Scientist: This site mixes exposed hydrophobic side chains on helices with charged residues and polar loops. How does a minibinder cover the first without stranding the rest? The target is a response regulatory domain-containing protein from an Acidobacteriota bacterium.

Target: MVRSAHSLSRKLLILCVEDNEVQLRLRKLVLERDGYFVVSACNATEALRVFRKNPVCLVLTDHTLRGATGTQLAARMKRLKPEVPIVLYSGRPPESMGPVDCYIHKSESVEHFLSMIGDLVTRSAK

Starting binder: MDRDELRDLTRAIIRRLIRMVRKALSASSGSSRSRRLYRELKDFLRQVLWVFKYLFERARESQ

Backbone model:
Amino acid sequence: MVRSAHSLSRKLLILCVEDNEVQLRLRKLVLERDGYFVVSACNATEALRVFRKNPVCLVLTDHTLRGATGTQLAARMKRLKPEVPIVLYSGRPPESMGPVDCYIHKSESVEHFLSMIGDLVTRSAK
Amino acid sequence: MDRDELRDLTRAIIRRLIRMVRKALSASSGSSRSRRLYRELKDFLRQVLWVFKYLFERARESQ
Repeated sequence: MVRSAHSLSRKLLILCVEDNEVQLRLRKLVLERDGYFVVSACNATEALRVFRKNPVCLVLTDHTLRGATGTQLAARMKRLKPEVPIVLYSGRPPESMGPVDCYIHKSESVEHFLSMIGDLVTRSAK
Repeated sequence: MDRDELRDLTRAIIRRLIRMVRKALSASSGSSRSRRLYRELKDFLRQVLWVFKYLFERARESQ
């Protein structure tokens, strides 16, 4: 039996940005099994296009992207839709958070990762 | 997840892992590139293990 935040109203859309396609597949698998819809992008340009065209409720981005950093991407996304929480998901802490709402280390357990995502999604729905 | 999806994912994981190891071994020992590649490899393996643990636990709960 699935117990997730999305069962309360309607399915929520998360945008995952990561240049490692296998990691994108793993992340999508986890989030989808927890009840989210997931769209993915492998670079900042694609991420912005998808972000503009879809009702994204949360962005989960790696810090190291081809041609950009996750914090640079976050700055652009906040100019488009400032209400959408942006999570930096990285194996290294950023030098500064910038416009990022939350940082999650890639070593976090899946359970803790999902808990942090759920908190942000619930908070932003207000 | 069906068997075909799991098989495909496993193959993709293995192929990516081999590629990452080859890159890490080709880097000069002790370089910043080498340290970055090793860290990326470690993070990838951790992600794979955590995801499979999660999927296994969810499969047991649905039984």

Colleague: It begins with two helices laid across the site. Every structure and effect on binding here comes from computation, not measurement. Mutations are always in the binder, and the residues they contact are the target's. Each design is built on and compared with the best so far, the incumbent.

Scientist: What about phenylalanine in place of Leu9, glutamine in place of Arg46 and leucine in place of Tyr54? Leu9, on the first helix, touches Arg25 and Leu26. On the second, Arg46 meets Ser107, and Tyr54 covers Val30, Val110 and Leu114.

Colleague: Predicted binding is far weaker, with no reliable placement of the binder. Reshaping two hydrophobic contacts may spoil the fit.

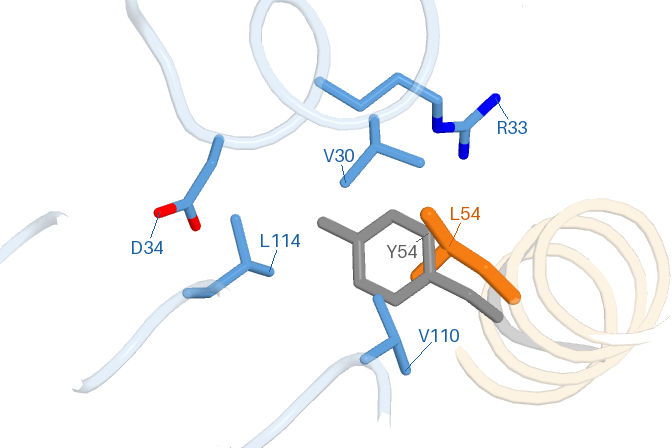
Leucine (new, orange) in place of Tyr54 (old, gray), near target Val30, Val110 and Leu114 (blue). In every panel, a dashed line is a polar contact in that particular model; the text goes by what most predictions agree on, which may be fewer bonds.

Scientist: And phenylalanine in place of Arg16, tryptophan in place of Phe44 and aspartate in place of Phe52? Arg16 touches Val22, Phe44 touches Val22 and Gln23, and Phe52 has no lasting partner.

Colleague: It underperforms badly in silico. Its position is uncertain, but larger rings might crowd Val22, or aspartate might destabilize the helix.

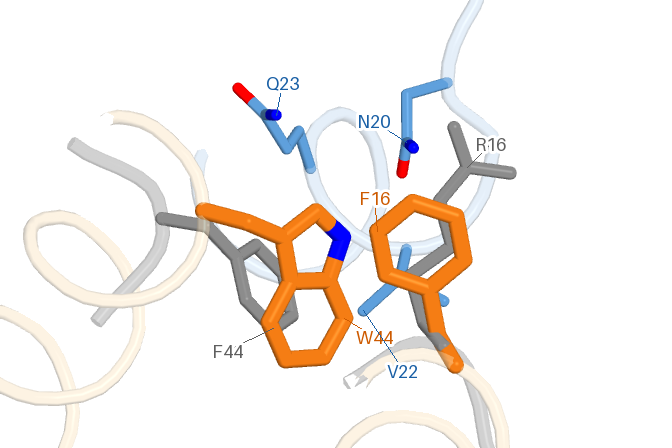
Tryptophan in place of Phe44 and phenylalanine in place of Arg16, near target Val22 and Gln23.

Scientist: Take proline in place of Ser29, in a binder loop off the interface, and asparagine in place of Trp50, which rests on Ser109.

Colleague: Predicted binding is improved, making this the incumbent. Asn50 hydrogen-bonds to the backbone of Ser107 and Glu108, so a small amide probably suits this polar loop. The gain comes despite Asp8 losing its salt bridge to Arg25, and Tyr54 its Val30 contact.

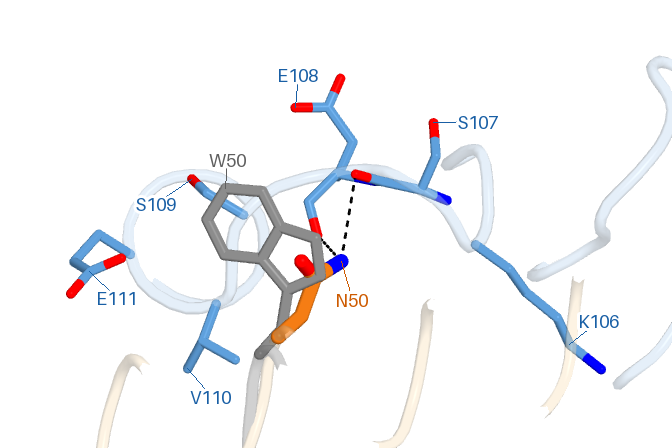
Asparagine in place of Trp50, near target Ser107, Glu108 and Ser109.

Scientist: How about glutamine in place of Met1, aspartate in place of Leu9 and methionine in place of Ile13? Met1 touches Leu29, Leu9 meets Arg25 and Leu26, and Ile13 grazes Val22 and Leu26.

Colleague: It is predicted to bind far more weakly. Asp9 pairs with Arg25 and touches Leu29, Met13 reaches Leu26, and Gln1 disengages. A salt bridge apparently cannot repay the lost hydrophobic cover.

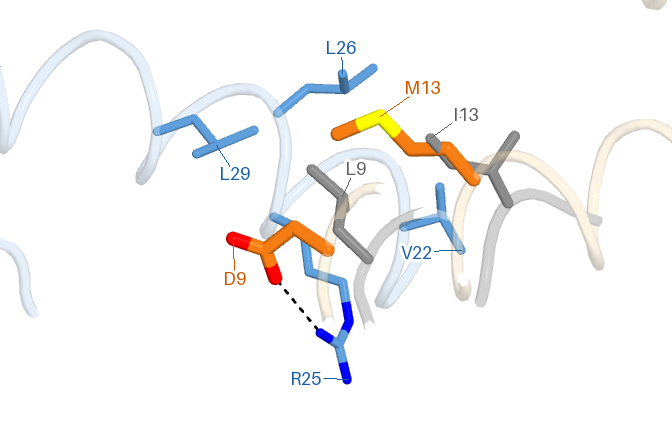
Aspartate in place of Leu9 and methionine in place of Ile13, near target Arg25 and Leu26.

Scientist: Consider arginine in place of Met1, glutamine in place of Leu55 and phenylalanine in place of Glu57. The originals touch Leu29, Arg33 and, faintly, Glu111, respectively.

Colleague: Predicted binding is reduced. Gln55 meets Leu29 and Arg33, but Arg1 and Phe57 find no partner, and Leu9 leaves Leu26. Poorer nonpolar packing may be responsible.

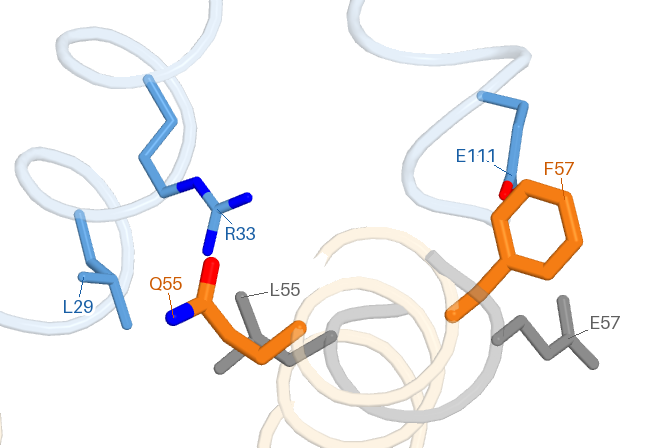
Glutamine in place of Leu55 and phenylalanine in place of Glu57, near target Leu29, Arg33 and Glu111.

Scientist: What of glutamate in place of Arg19, valine in place of Asp43 and alanine in place of Val48? Only Val48 reaches the target, brushing Leu26.

Colleague: This outperforms the incumbent in silico and replaces it. Val43, on the second helix, settles against Gly91, His105 and Lys106, while the other two add no contacts. Trading a carboxylate, costly to bury, for a compact hydrophobe plausibly helps, though that mutation is not isolated.

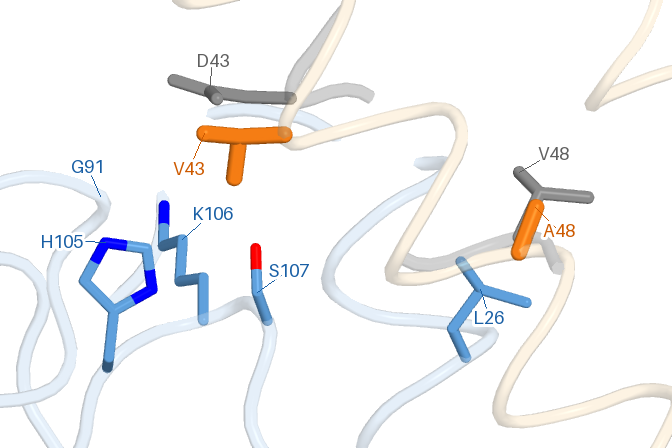
Valine in place of Asp43 and alanine in place of Val48, near target Leu26, Gly91, His105 and Lys106.

Scientist: And isoleucine in place of Met1, threonine in place of Val43 and glutamate in place of Gln47? Met1 touches Leu29, Val43 has those new contacts, and Gln47 meets Lys106.

Colleague: Predicted binding is about unchanged, so the incumbent stays. Ile1 keeps Leu29, Thr43 keeps only Lys106, and Glu47 contacts Leu26 and Tyr89 with a salt bridge to Arg27. Gains and losses may cancel.

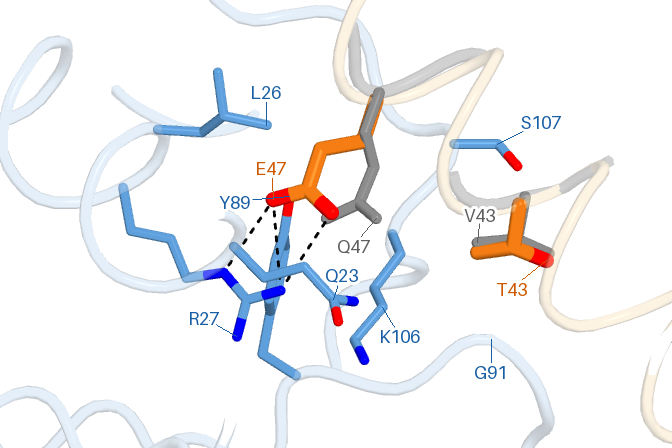
Glutamate in place of Gln47 and threonine in place of Val43, near target Arg27, Tyr89 and Lys106.

Scientist: Take leucine in place of Asp8, tryptophan in place of Leu9 and leucine in place of Glu61. Asp8 skims Arg25, Leu9 covers Arg25 and Leu26, and Glu61 is unengaged.

Colleague: Predicted binding is much weaker. Neither new leucine engages, and Trp9 lies on Leu26 and Leu29, perhaps too bulky for leucine's place beside Arg25.

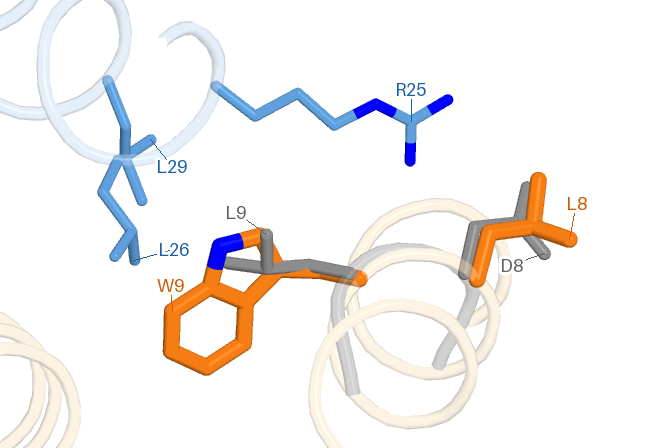
Tryptophan in place of Leu9 and leucine in place of Asp8, near target Arg25, Leu26 and Leu29.

Scientist: What about threonine in place of Val43, against Gly91, His105 and Lys106, with leucine in place of Arg58, which grazes Arg33?

Colleague: It roughly ties in silico and is not kept. Thr43 again holds only Lys106, while Leu58 leans on Arg33, possibly compensating.

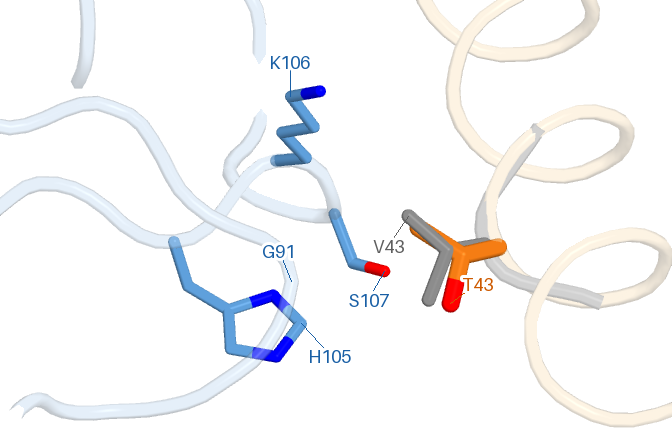
Threonine in place of Val43, near target Gly91, His105 and Lys106.

Scientist: Consider proline in place of Asp8, glycine in place of Ala12 and tyrosine in place of Asn50. Asp8 and Ala12 brush Arg25, Ala12 also Val22, and Asn50 bonds to the loop backbone.

Colleague: Predicted binding is sharply reduced. Tyr50 lies along Ser107 to Ser109 without those hydrogen bonds. Proline and glycine may also loosen the first helix, as Met1 loses Leu29 and Leu9 loses Arg25.

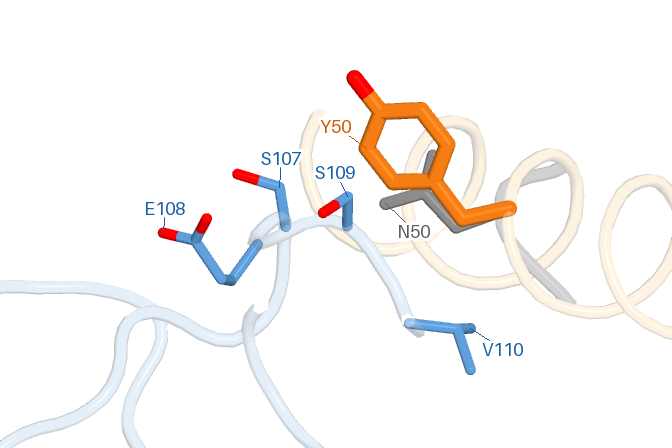
Tyrosine in place of Asn50, near target Ser107, Glu108 and Ser109.

Scientist: And isoleucine in place of Arg46, which touches Ser107, with methionine in place of Ala48, just within reach of Leu26?

Colleague: It is predicted to bind more weakly. Ile46 keeps Ser107 and Met48 gains Leu26, while Val43 loses Gly91. The contacts offer no clear explanation.

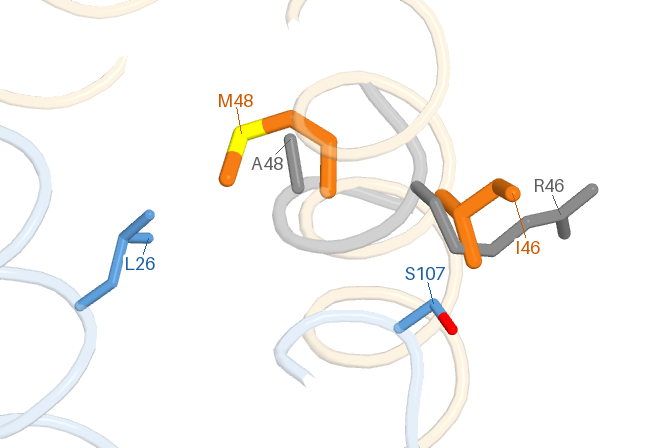
Isoleucine in place of Arg46 and methionine in place of Ala48, near target Leu26 and Ser107.

Scientist: How about glutamine in place of Arg16, tryptophan in place of Val43 and leucine in place of Phe44? Arg16 meets Asn20 and Val22; Val43 meets Gly91, His105 and Lys106; Phe44 covers Val22 and Gln23.

Colleague: That underperforms in silico. Gln16 hydrogen-bonds to Asn20, but Trp43 retains only Gly91 and Leu44 hardly reaches the target. Tryptophan may be too large and leucine too small.

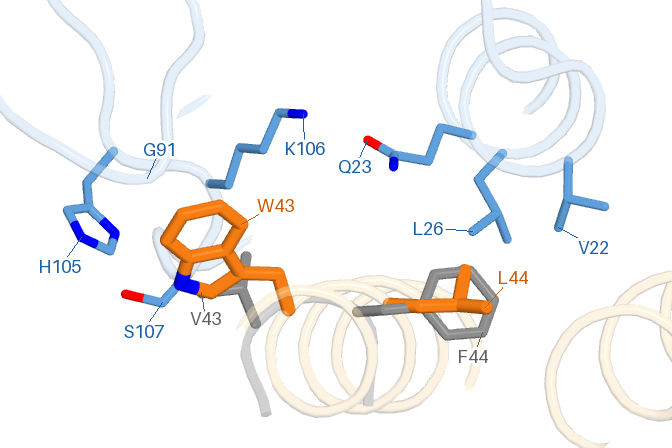
Tryptophan in place of Val43 and leucine in place of Phe44, near target Val22, Gln23 and Gly91.

Scientist: What if leucine in place of Phe44, over Val22 and Gln23, comes only with serine in place of Glu61, which has no partner?

Colleague: Predicted binding is weaker. Ser61 stays unengaged and Leu44 merely skims the surface, which points more directly to a need for the ring's reach.

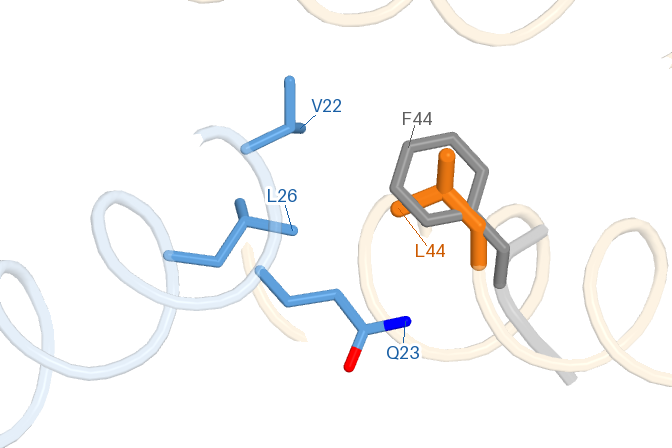
Leucine in place of Phe44, near target Val22, Gln23 and Leu26.

Scientist: Take phenylalanine in place of Leu9, arginine in place of Val43 and tyrosine in place of Leu55. Leu9 covers Arg25 and Leu26, Val43 the patch around Lys106, and Leu55 both Leu29 and Arg33.

Colleague: Predicted binding is greatly reduced, and no dependable arrangement emerges. Arginine might repel Lys106, and the rings might crowd the target helix.

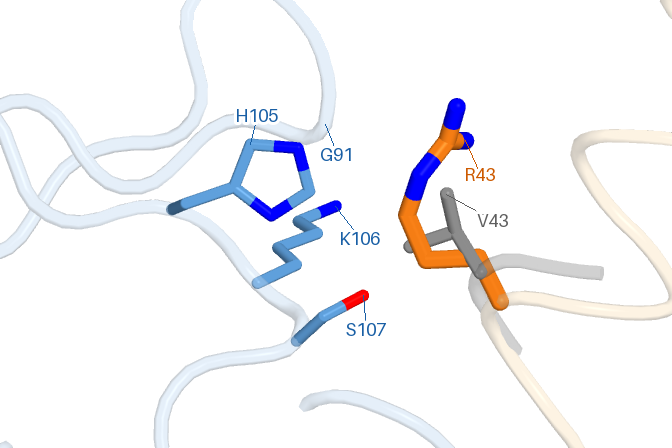
Arginine in place of Val43, near target Gly91, His105 and Lys106.

Scientist: And arginine in place of Leu9, lysine in place of Arg39 and histidine in place of Tyr54? Leu9 sits on Arg25 and Leu26, Arg39 near the like-charged Arg92, and Tyr54 on Val30, Val110 and Leu114.

Colleague: It underperforms by a wide margin in silico. Arg9 shifts to Leu29 and a salt bridge with Glu32, Lys39 disengages, and His54 keeps only Val110. Val43 and Asn50 lose contacts too, suggesting that weakened hydrophobic anchors unsettle the wider interface.

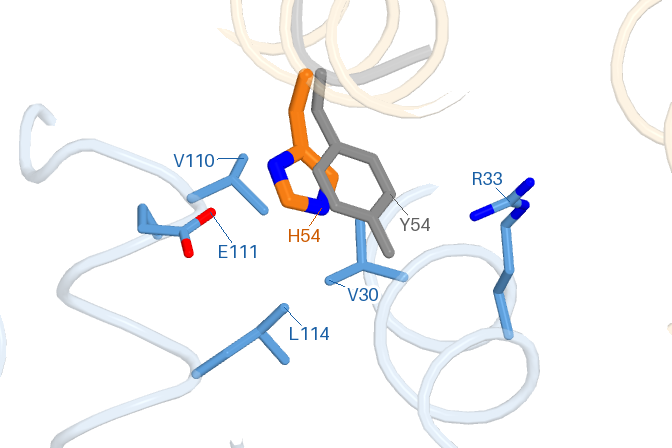
Histidine in place of Tyr54, near target Val30, Val110 and Leu114.

Scientist: What of glutamine in place of Leu9, methionine in place of Phe44 and arginine in place of Ala48? The originals line one target helix, at Val22, Gln23, Arg25 and Leu26.

Colleague: Predicted binding is far weaker. The binder cannot be placed with confidence, but polar groups around Leu26 are a plausible cost.

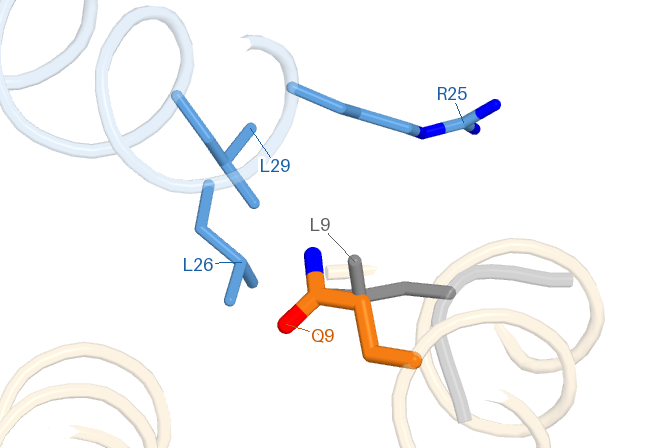
Glutamine in place of Leu9, near target Arg25, Leu26 and Leu29.

Scientist: Consider glutamine in place of Ala12, lysine in place of Arg46 and phenylalanine in place of Gln47. Ala12 grazes Val22 and Arg25, Arg46 touches Ser107, and Gln47 touches Lys106.

Colleague: Predicted binding is reduced. Gln12 hydrogen-bonds to Arg25, Lys46 keeps Ser107, and Phe47 spans Gln23, Leu26, Arg27 and Tyr89. Yet Arg16 loses Val22 and Val43 loses Lys106, so the added bulk may displace neighbors.

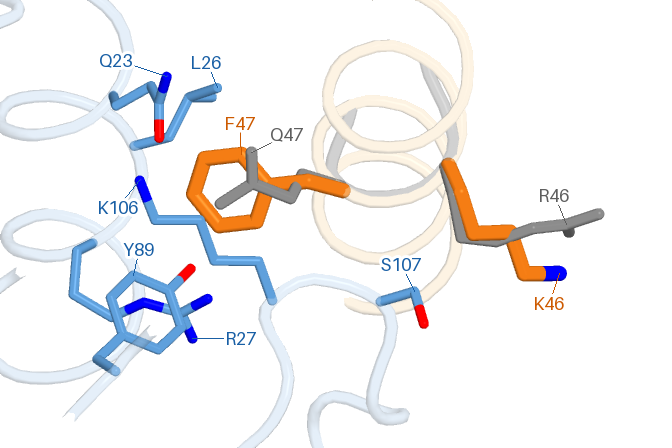
Phenylalanine in place of Gln47 and lysine in place of Arg46, near target Leu26, Tyr89 and Ser107.

Scientist: How about arginine in place of Glu57, near the like-charged Glu111, and histidine in place of Arg58, which brushes Arg33?

Colleague: Predicted binding is essentially unchanged, and the incumbent stands. Arg57 forms a salt bridge with Glu111, while His58 makes only glancing contacts. Water probably screens charges at this edge.

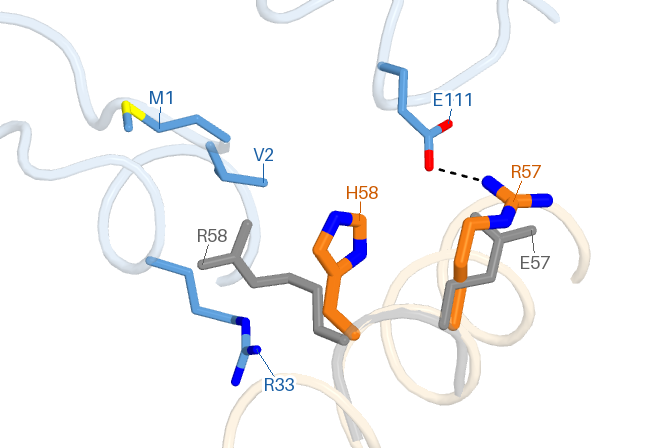
Histidine in place of Arg58 and arginine in place of Glu57, near target Arg33 and Glu111.

Scientist: And valine in place of Ile13, aspartate in place of Glu40 and leucine in place of Gln47? Ile13 skims Val22 and Leu26, Glu40 is unengaged, and Gln47 meets Lys106.

Colleague: It is predicted to bind more tightly and becomes the incumbent. Leu47 keeps Lys106 and adds Leu26 and Tyr89, and Val13 settles on Leu26, although Arg16 leaves Val22. Together they likely bury Leu26 better, without glutamate's charge or phenylalanine's bulk at position 47.

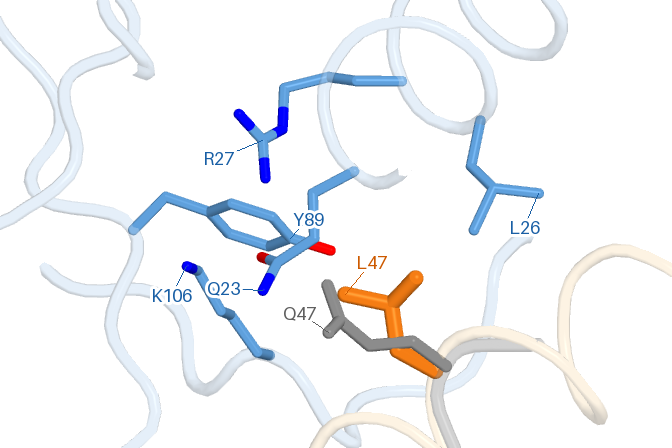
Leucine in place of Gln47, near target Leu26, Tyr89 and Lys106.

Scientist: Which design is best overall?

Colleague: That one, with a confidently modelled interface and far stronger predicted binding than the start. It carries Pro29 and Asn50, then Glu19, Val43 and Ala48, then Val13, Asp40 and Leu47.

Final binder: MDRDELRDLTRAVIRRLIEMVRKALSASPGSSRSRRLYRDLKVFLRLALNVFKYLFERARESQ

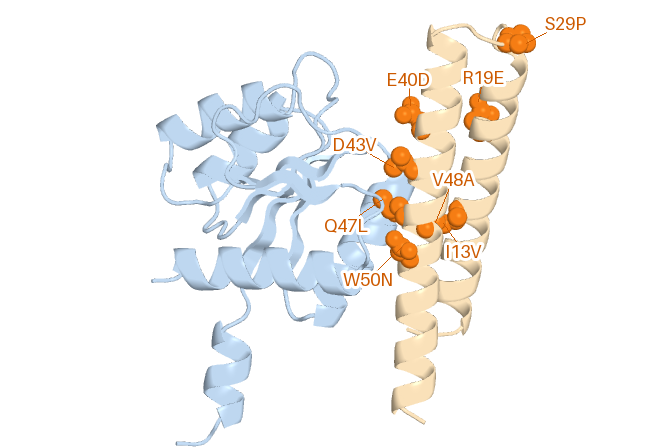
The final complex, with the target pale blue, the binder pale orange and side chains that differ from the start as orange spheres.

Scientist: So what does this target want from a binder?

Colleague: The predictions favor moderately sized aliphatic side chains around target Leu26, supplied by binder Leu9, Val13, Leu47 and Val51, with Met1 and Leu55 over target Leu29. They favor rings on either side, Phe44 on Val22 and Gln23, and Tyr54 on Val110 and Leu114. Toward the loops they favor compact residues: Val43 against Gly91 and Lys106, and Asn50 hydrogen-bonding to the backbone of Ser107 and Glu108.

They argue against replacing Leu9, since every design that does so is predicted to bind far more weakly. They also disfavor bulk at binder positions 43 and 48, smaller side chains at 44 and 54, aromatics at 50, and helix breakers in the first helix. Designs with added salt bridges show no predicted gain. Because the mutations come in groups, each of these preferences remains an inference.